The starting design was a 65-residue minibinder with two helices, set against a bacterial DUF721 domain-containing protein. All structures here were predicted, and every binding outcome was computed from them rather than measured.

Target sequence: MTEPVMSPHELRRLQQRYRHLQAEVAQLGWIVQGSLMPKTPRAWRLTRKVQGKTITLALSAAQAEAFRQAIANHRRLEDLLHEMRHLSEIALLGSAPGVKKRPRPTRPKPPLT

Starting binder sequence: SKEEKEILEIMKDMLIEQFTQQALTLAKLIDEGKLSDKEAEKYFKIYQKEHNKISKKIEELLKKA

In silico complex, binder last:
Amino acid sequence: MTEPVMSPHELRRLQQRYRHLQAEVAQLGWIVQGSLMPKTPRAWRLTRKVQGKTITLALSAAQAEAFRQAIANHRRLEDLLHEMRHLSEIALLGSAPGVKKRPRPTRPKPPLT
Amino acid sequence: SKEEKEILEIMKDMLIEQFTQQALTLAKLIDEGKLSDKEAEKYFKIYQKEHNKISKKIEELLKKA
């Protein structure tokens, strides 16, 4: 039986970080996936892939500004989720004994003298 | 290399953001009466040409990476 990898202090810091990320997700505004491209200063296109197909929307400049913020929110959400998944793995691996693995024969590390 | 591709993708995103901001600024100046549509189109085409040139170069580098 292996000992948990994570100390109680490390686990508490990780849980605090995770709750912070959850709070940040709750504060995000609208989210939109896609790419903006202006055709003229007043005529914009939003493109995105849906089931492998490219879908486009024609937008005014005012709409494009709002969609720009929503696209940024979506990118932030992706970053938040990525970190939350990473922390989840660390917490779960560190909270219970892992599988025992027979040590491979290797040269011993030099002892501290 | 993966690191080179990642850096180039970041540069491409920054380029798109710069062009987006330039175009939104032109639209705002038209709405405020500080620029005519004709003047704004002239600047837009300059920005678009610069964007396309740099974007093409980044895509060429991505193919090599």

The binder's first helix made most of the contacts, lying across target strand residues M37, P38 and W44, the loop at P41 and R42, and helical residues E65 and R68. From the second helix, F44 covered target P38 through P41, and D37 formed a salt bridge with target R42. Every swap below was made in the binder, and each candidate was built on and compared with the incumbent, the best design so far.

## Candidate 1: A27L, F44L

Binder A27 rested against target P41, while F44 spanned target P38, K39, T40 and P41. Replacing both with leucine was predicted to impair binding severely, and no reliable complex emerged. Crowding at position 27 or loss of the broad aromatic face at 44 could have been responsible.

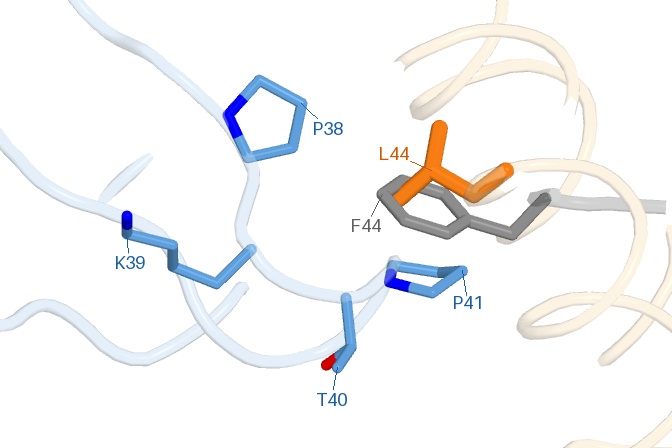
F44L beside target P38, K39, T40 and P41, with the old side chain gray, the new one orange and target residues blue, as in all close-ups. The close-ups each come from a single predicted structure, whose polar contacts are dashed; the description keeps to bonds found in a majority of the models.

## Candidate 2: Q21E, A23M, D31W, H51T

Binder Q21 hydrogen-bonded to target R68, A23 nestled against P38 and W44, D31 paired with R42, and H51 grazed M37. Predicted affinity fell sharply. The model could not place the binder with confidence, leaving the four effects inseparable.

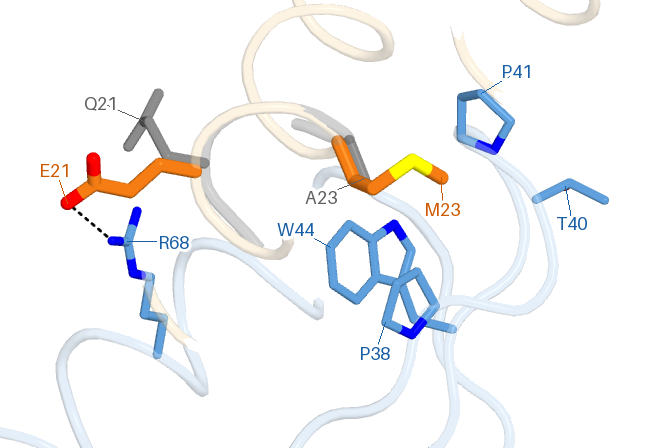
A23M and Q21E with target P38, T40, P41, W44 and R68.

## Candidate 3: L26A

In the first helix, L26 lay against target P41. Shortening it to alanine was predicted to diminish binding. A26 still reached the proline, but a lone methyl group probably buried less of its nonpolar ring.

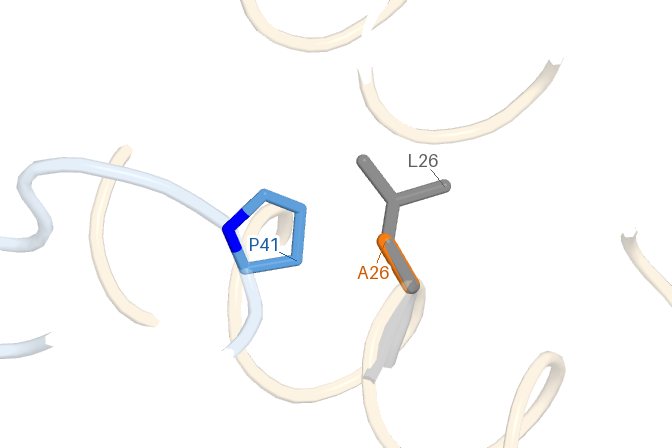
L26A next to target P41.

## Candidate 4: A27R

This swap put a long, charged side chain where A27 met target P41. The candidate scored far below the incumbent and had no dependable binding arrangement. Arginine was probably too large for this close approach, and its charge may also have been unwelcome near target R42.

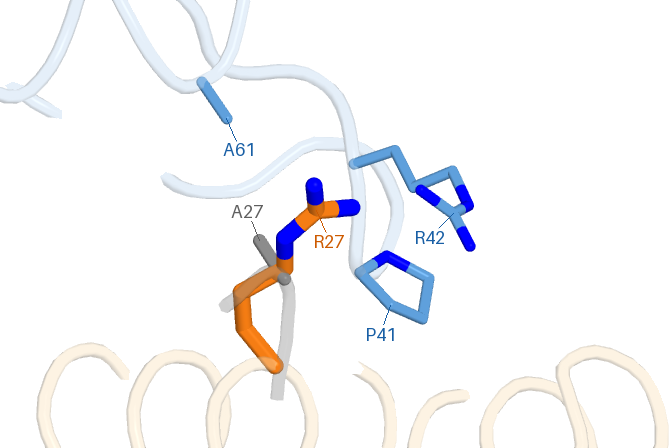
A27R with target P41, R42 and A61.

## Candidate 5: D37G, H51F

Both swaps lay in the second helix, where D37 formed a salt bridge with target R42 and H51 brushed M37. Predicted affinity was much lower, and the binder's placement became uncertain. Glycine removed the charge and tends to loosen helices, a plausible cause, although neither swap was tested alone.

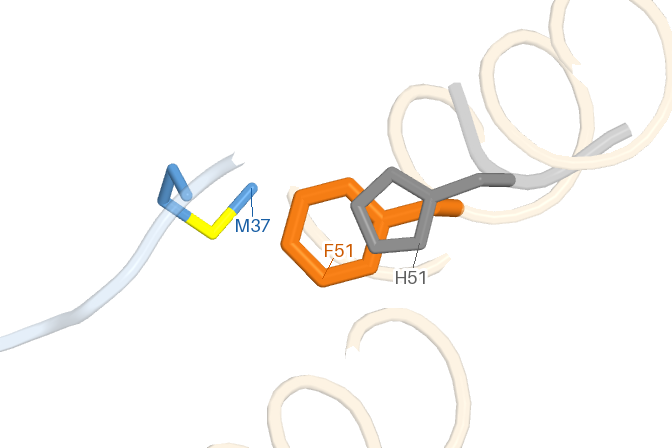
H51F beside target M37.

## Candidate 6: A40L

Binder A40, in the second helix, made only marginal contact with target P41. Leucine here was predicted to impair binding greatly, even though it made fuller contact with the proline. The contacts did not explain the loss; the larger side chain may have strained the fit around the loop.

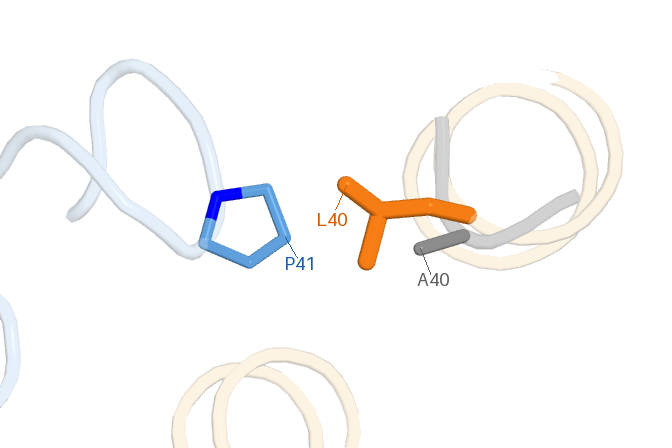
A40L next to target P41.

## Candidate 7: I16M, L26Y, D31E, F44Y

Binder I16 skimmed target L36, L26 and F44 both met P41, and D31 paired with R42. With all four replaced, predicted affinity dropped steeply and no trustworthy complex formed. Two tyrosines may have overfilled the space around P41, but no single swap could be blamed.

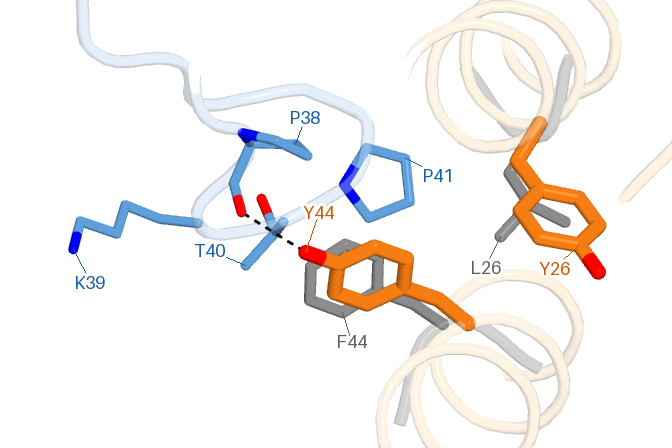
F44Y and L26Y with target P38, K39, T40 and P41.

## Candidate 8: E17D, D37E

Binder E17 and D37 formed salt bridges with target R68 and R42, respectively. Shortening the first acid and lengthening the second was predicted to improve binding, and this candidate became the incumbent. Both bridges survived, D17 added a backbone hydrogen bond with R68, and binder T20 gained a hydrogen bond to the same arginine. The new lengths may have suited the arginines better, though the credit belonged to the pair.

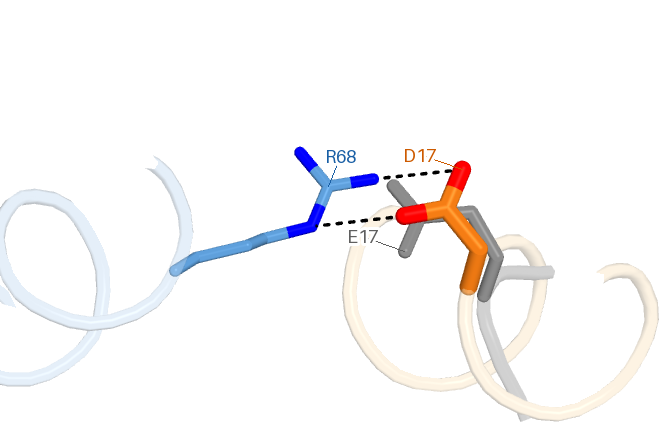
E17D beside target R68.

## Candidate 9: H51Y

H51, in the second helix, lay just within reach of target M37. Predicted affinity rose with tyrosine, and the swap was carried forward. Y51 settled against the methionine, probably because its larger ring offered more surface to that flexible, sulfur-containing side chain.

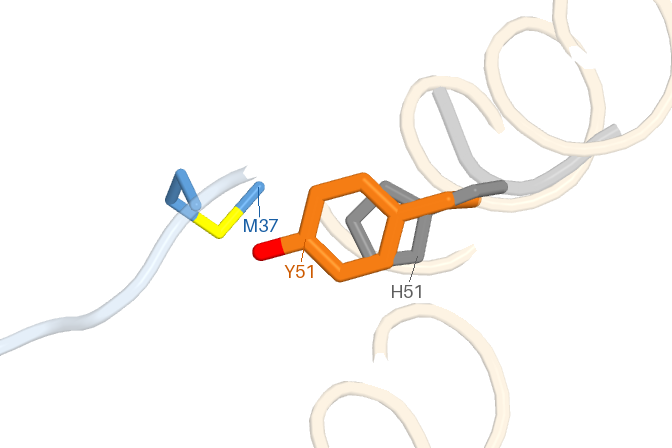
H51Y beside target M37.

## Candidate 10: L24M, A27Y, F44I, Y51Q

Binder L24 contacted target W44 and E65, A27 met P41, F44 covered P38 through P41, and Y51 leaned on M37. These swaps were predicted to diminish binding drastically, leaving no credible docked structure. The candidate gave up two aromatic contacts and again enlarged position 27, any of which could have mattered.

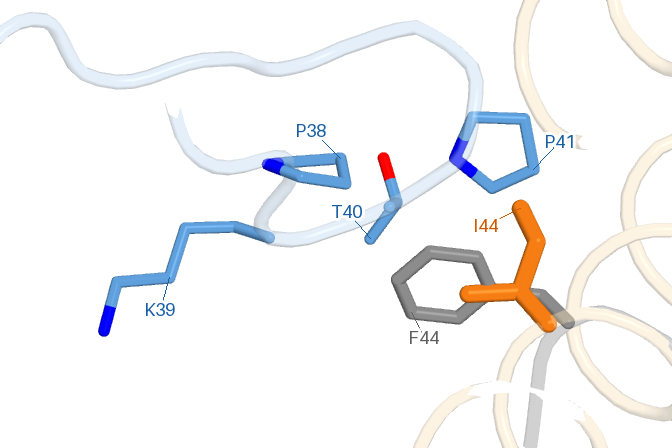
F44I laid onto the earlier design's pose, with target P38, K39, T40 and P41.

## Candidate 11: D13Q, T20Q, E41D, S55A

In the first helix, D13 grazed target R75, while T20 touched W44 and hydrogen-bonded to R68. In the second, E41 skimmed target T40 and P41, and S55 had no lasting target contact. The candidate scored above the incumbent and replaced it, with all four swaps retained.

Q13 now lay against R75. Q20 kept the threonine's partners and added a hydrogen bond to the backbone of target L36, while D41 and A55 made no persistent contact. Elsewhere, binder L24 gained target A61, and D17 lost a salt bridge it had made with R75. Glutamine's reach, linking a target strand to a target helix, was an attractive explanation, but that swap was not isolated.

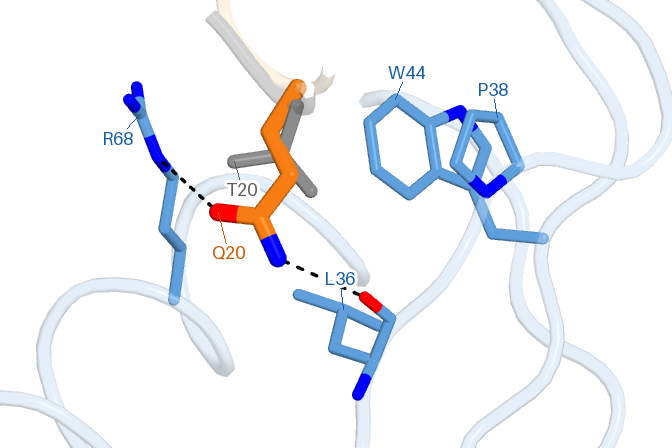
T20Q with target L36, P38, W44 and R68.

## Candidate 12: Q13L, A23R

Binder Q13 rested on target R75, and A23 sat between P38 and W44. Predicted affinity was far lower after these swaps, and the complex could not be modelled confidently. A bulky, charged arginine seemed poorly suited to that snug, largely nonpolar site, although Q13L may have contributed.

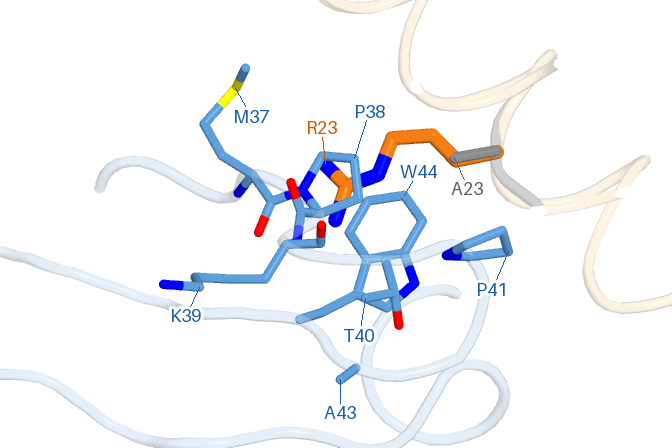
A23R laid onto the earlier design's pose, with target M37, P38, K39, T40, P41, A43 and W44.

## Candidate 13: F19V, A23M, L26M, F44Y

Binder F19 covered target M37 and P38, A23 met P38 and W44, L26 touched P41, and F44 spanned P38 through P41. The combination was predicted to impair binding. M23 extended to T40 and P41, M26 kept P41, and D17 regained its bridge to R75. However, V19 lost steady contact with the target, Y44 lost P38, and Y51 left M37. Thinner coverage of M37 and P38 may have outweighed the gains.

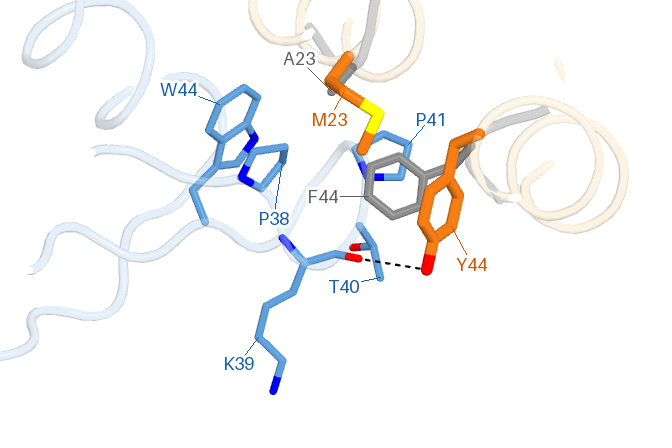
F44Y and A23M with target P38, K39, T40, P41 and W44.

## Candidate 14: F19L, Q20D, F44Y, Y51F

Binder F19, F44 and Y51 together covered the target from M37 to P41, while Q20 contacted W44 and hydrogen-bonded to the L36 backbone and R68. Predicted affinity fell a long way, with no convincing placement of the binder. Aspartate was shorter than glutamine and lacked its hydrogen-bond donor, but the three aromatic swaps clouded that explanation.

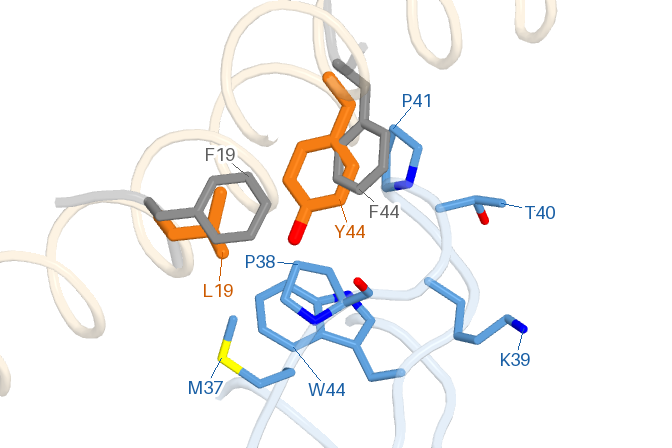
F44Y and F19L laid onto the earlier design's pose, with target M37, P38, K39, T40, P41 and W44.

## Candidate 15: Q20E, I30Y

Q20 linked the target's L36 backbone to R68, and I30 lay along target R42. This candidate scored below the incumbent. E20 stayed against W44 and formed a salt bridge with R68, but lost the L36 hydrogen bond, perhaps because a carboxylate cannot donate one. Y30 still touched R42, yet binder D31 lost its bridge to that arginine, and both F19 and Y51 lost M37. The new ion pair apparently did not offset these losses.

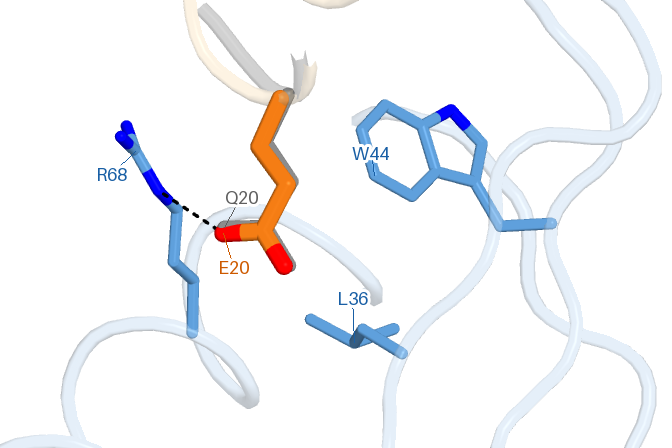
Q20E with target L36, W44 and R68.

## Candidate 16: Q20Y, L24D, D31N, A40R

Binder Q20 bonded to target L36 and R68, L24 contacted W44, A61, E65 and R68, D31 paired with R42, and A40 brushed P41. Together the swaps were predicted to diminish binding severely, and no reliable arrangement was found. Likely liabilities included an acid at the nonpolar contact beside target E65 and a much larger residue at position 40.

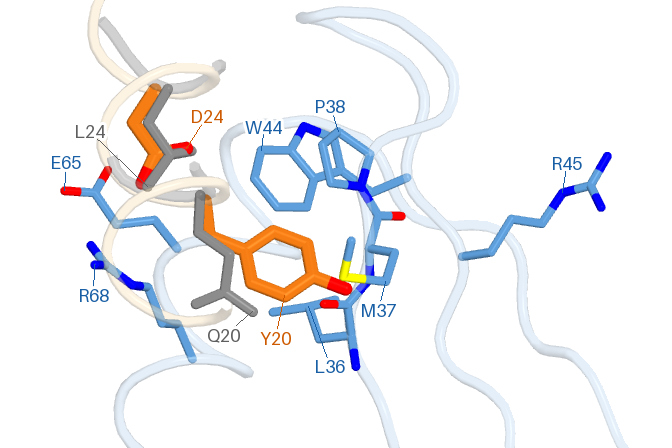
Q20Y and L24D laid onto the earlier design's pose, with target L36, M37, P38, W44, R45, E65 and R68.

## Candidate 17: D31V

Binder D31 formed a salt bridge with target R42. Predicted affinity was essentially unchanged with valine, and the incumbent stayed. V31 made no lasting target contact, so the bridge appeared dispensable, perhaps because binder E37 also paired with R42.

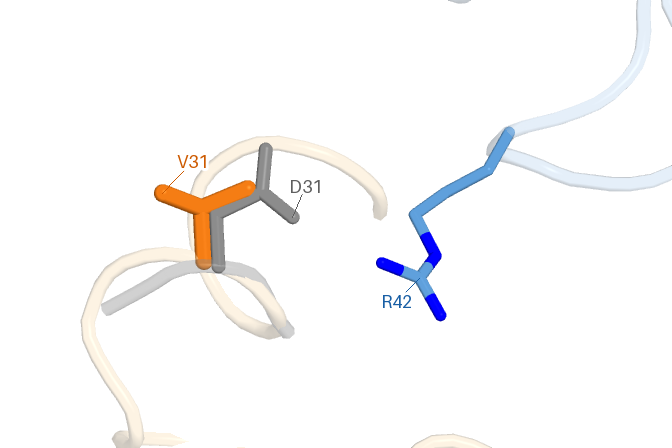
D31V beside target R42.

## Candidate 18: F19H, A40S

F19 lay over target M37 and P38, and A40 only skirted P41. The candidate scored about level with the incumbent and was not adopted. H19 kept P38 but lost M37, while S40 remained at the edge of P41. A flat ring at 19 and a small residue at 40 seemed to preserve enough of the fit.

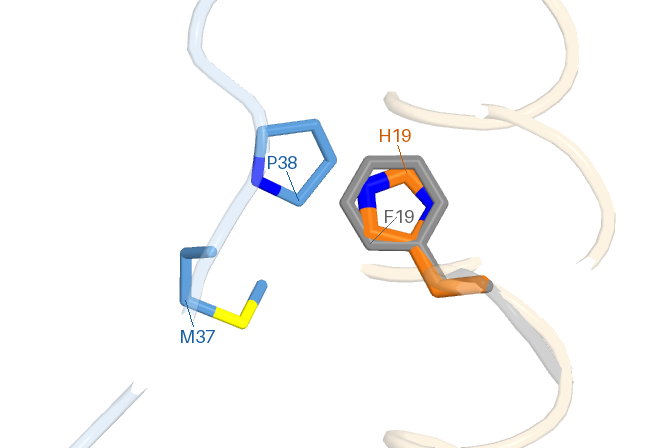
F19H with target M37 and P38.

## Candidate 19: F19M, Q20M

Binder F19 contacted target M37 and P38, and neighbouring Q20 touched W44 while hydrogen-bonding to L36 and R68. With methionine at both positions, predicted affinity was much lower. M19 kept only M37, and Y51 lost its contact there. M20 lay against L36, W44 and R68 without either hydrogen bond. Nonpolar contact was probably a poor substitute for those bonds, although losing the ring over P38 may also have counted.

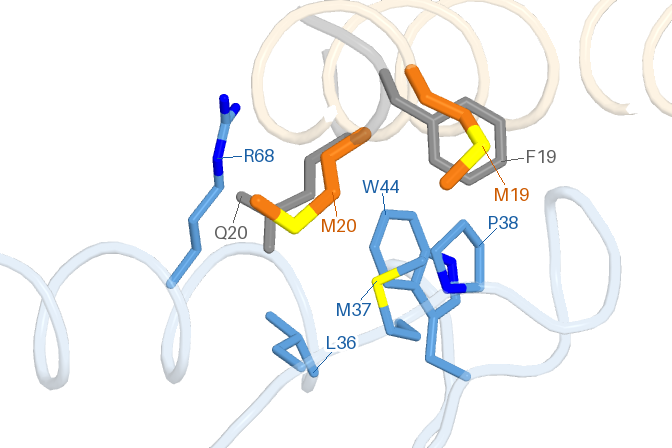
Q20M and F19M with target L36, M37, P38, W44 and R68.

## The final design

Candidate 11 was the best overall, carrying D13Q, E17D, T20Q, D37E, E41D, H51Y and S55A. Its predicted affinity was far higher than that of the starting design, and its interface was modelled with confidence.

Final binder sequence: SKEEKEILEIMKQMLIDQFQQQALTLAKLIDEGKLSEKEADKYFKIYQKEYNKIAKKIEELLKKA

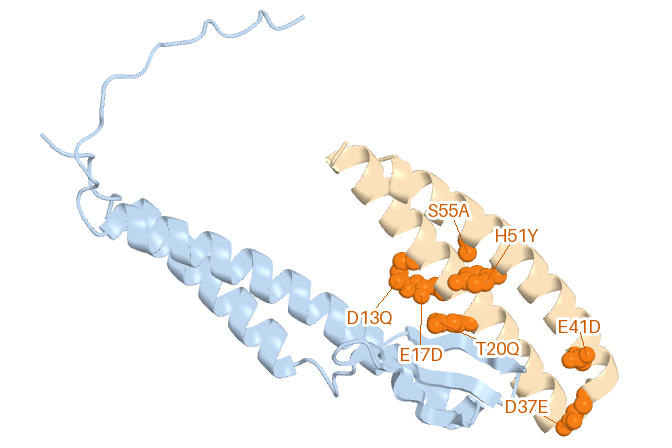
The final complex, with the target pale blue, the binder pale orange and side chains that differ from the start shown as orange spheres.

## What the predictions favored

Along the target's strand and loop, the predictions favored binder rings and hydrophobic residues: Y51 on M37, F19 on M37 and P38, F44 across P38 to P41, and L26 on P41. Histidine was tolerated at 19. Every candidate replacing F44 scored lower, though always with other swaps present. Binder positions 23, 27 and 40 appeared to need small side chains, with the clearest evidence at 27 and 40, where a single enlargement sharply lowered predicted affinity.

Around target W44 and the nearby helix, the preferred design used L24 for nonpolar contact and Q20 for hydrogen bonds to both the L36 backbone and R68. Binder D17 and Q21 also bonded to R68, Q13 rested on R75, and K28 paired with E65. At target R42, binder I30 supplied nonpolar contact and E37 a salt bridge, while the second bridge from D31 appeared optional.

The predictions thus argued against adding bulk at the small positions, trimming L26, or stripping the rings from M37 and P38. On evidence from combined swaps, they also disfavored losing the amide at 20 or the acid at 37, and placing charge at 23 or 24.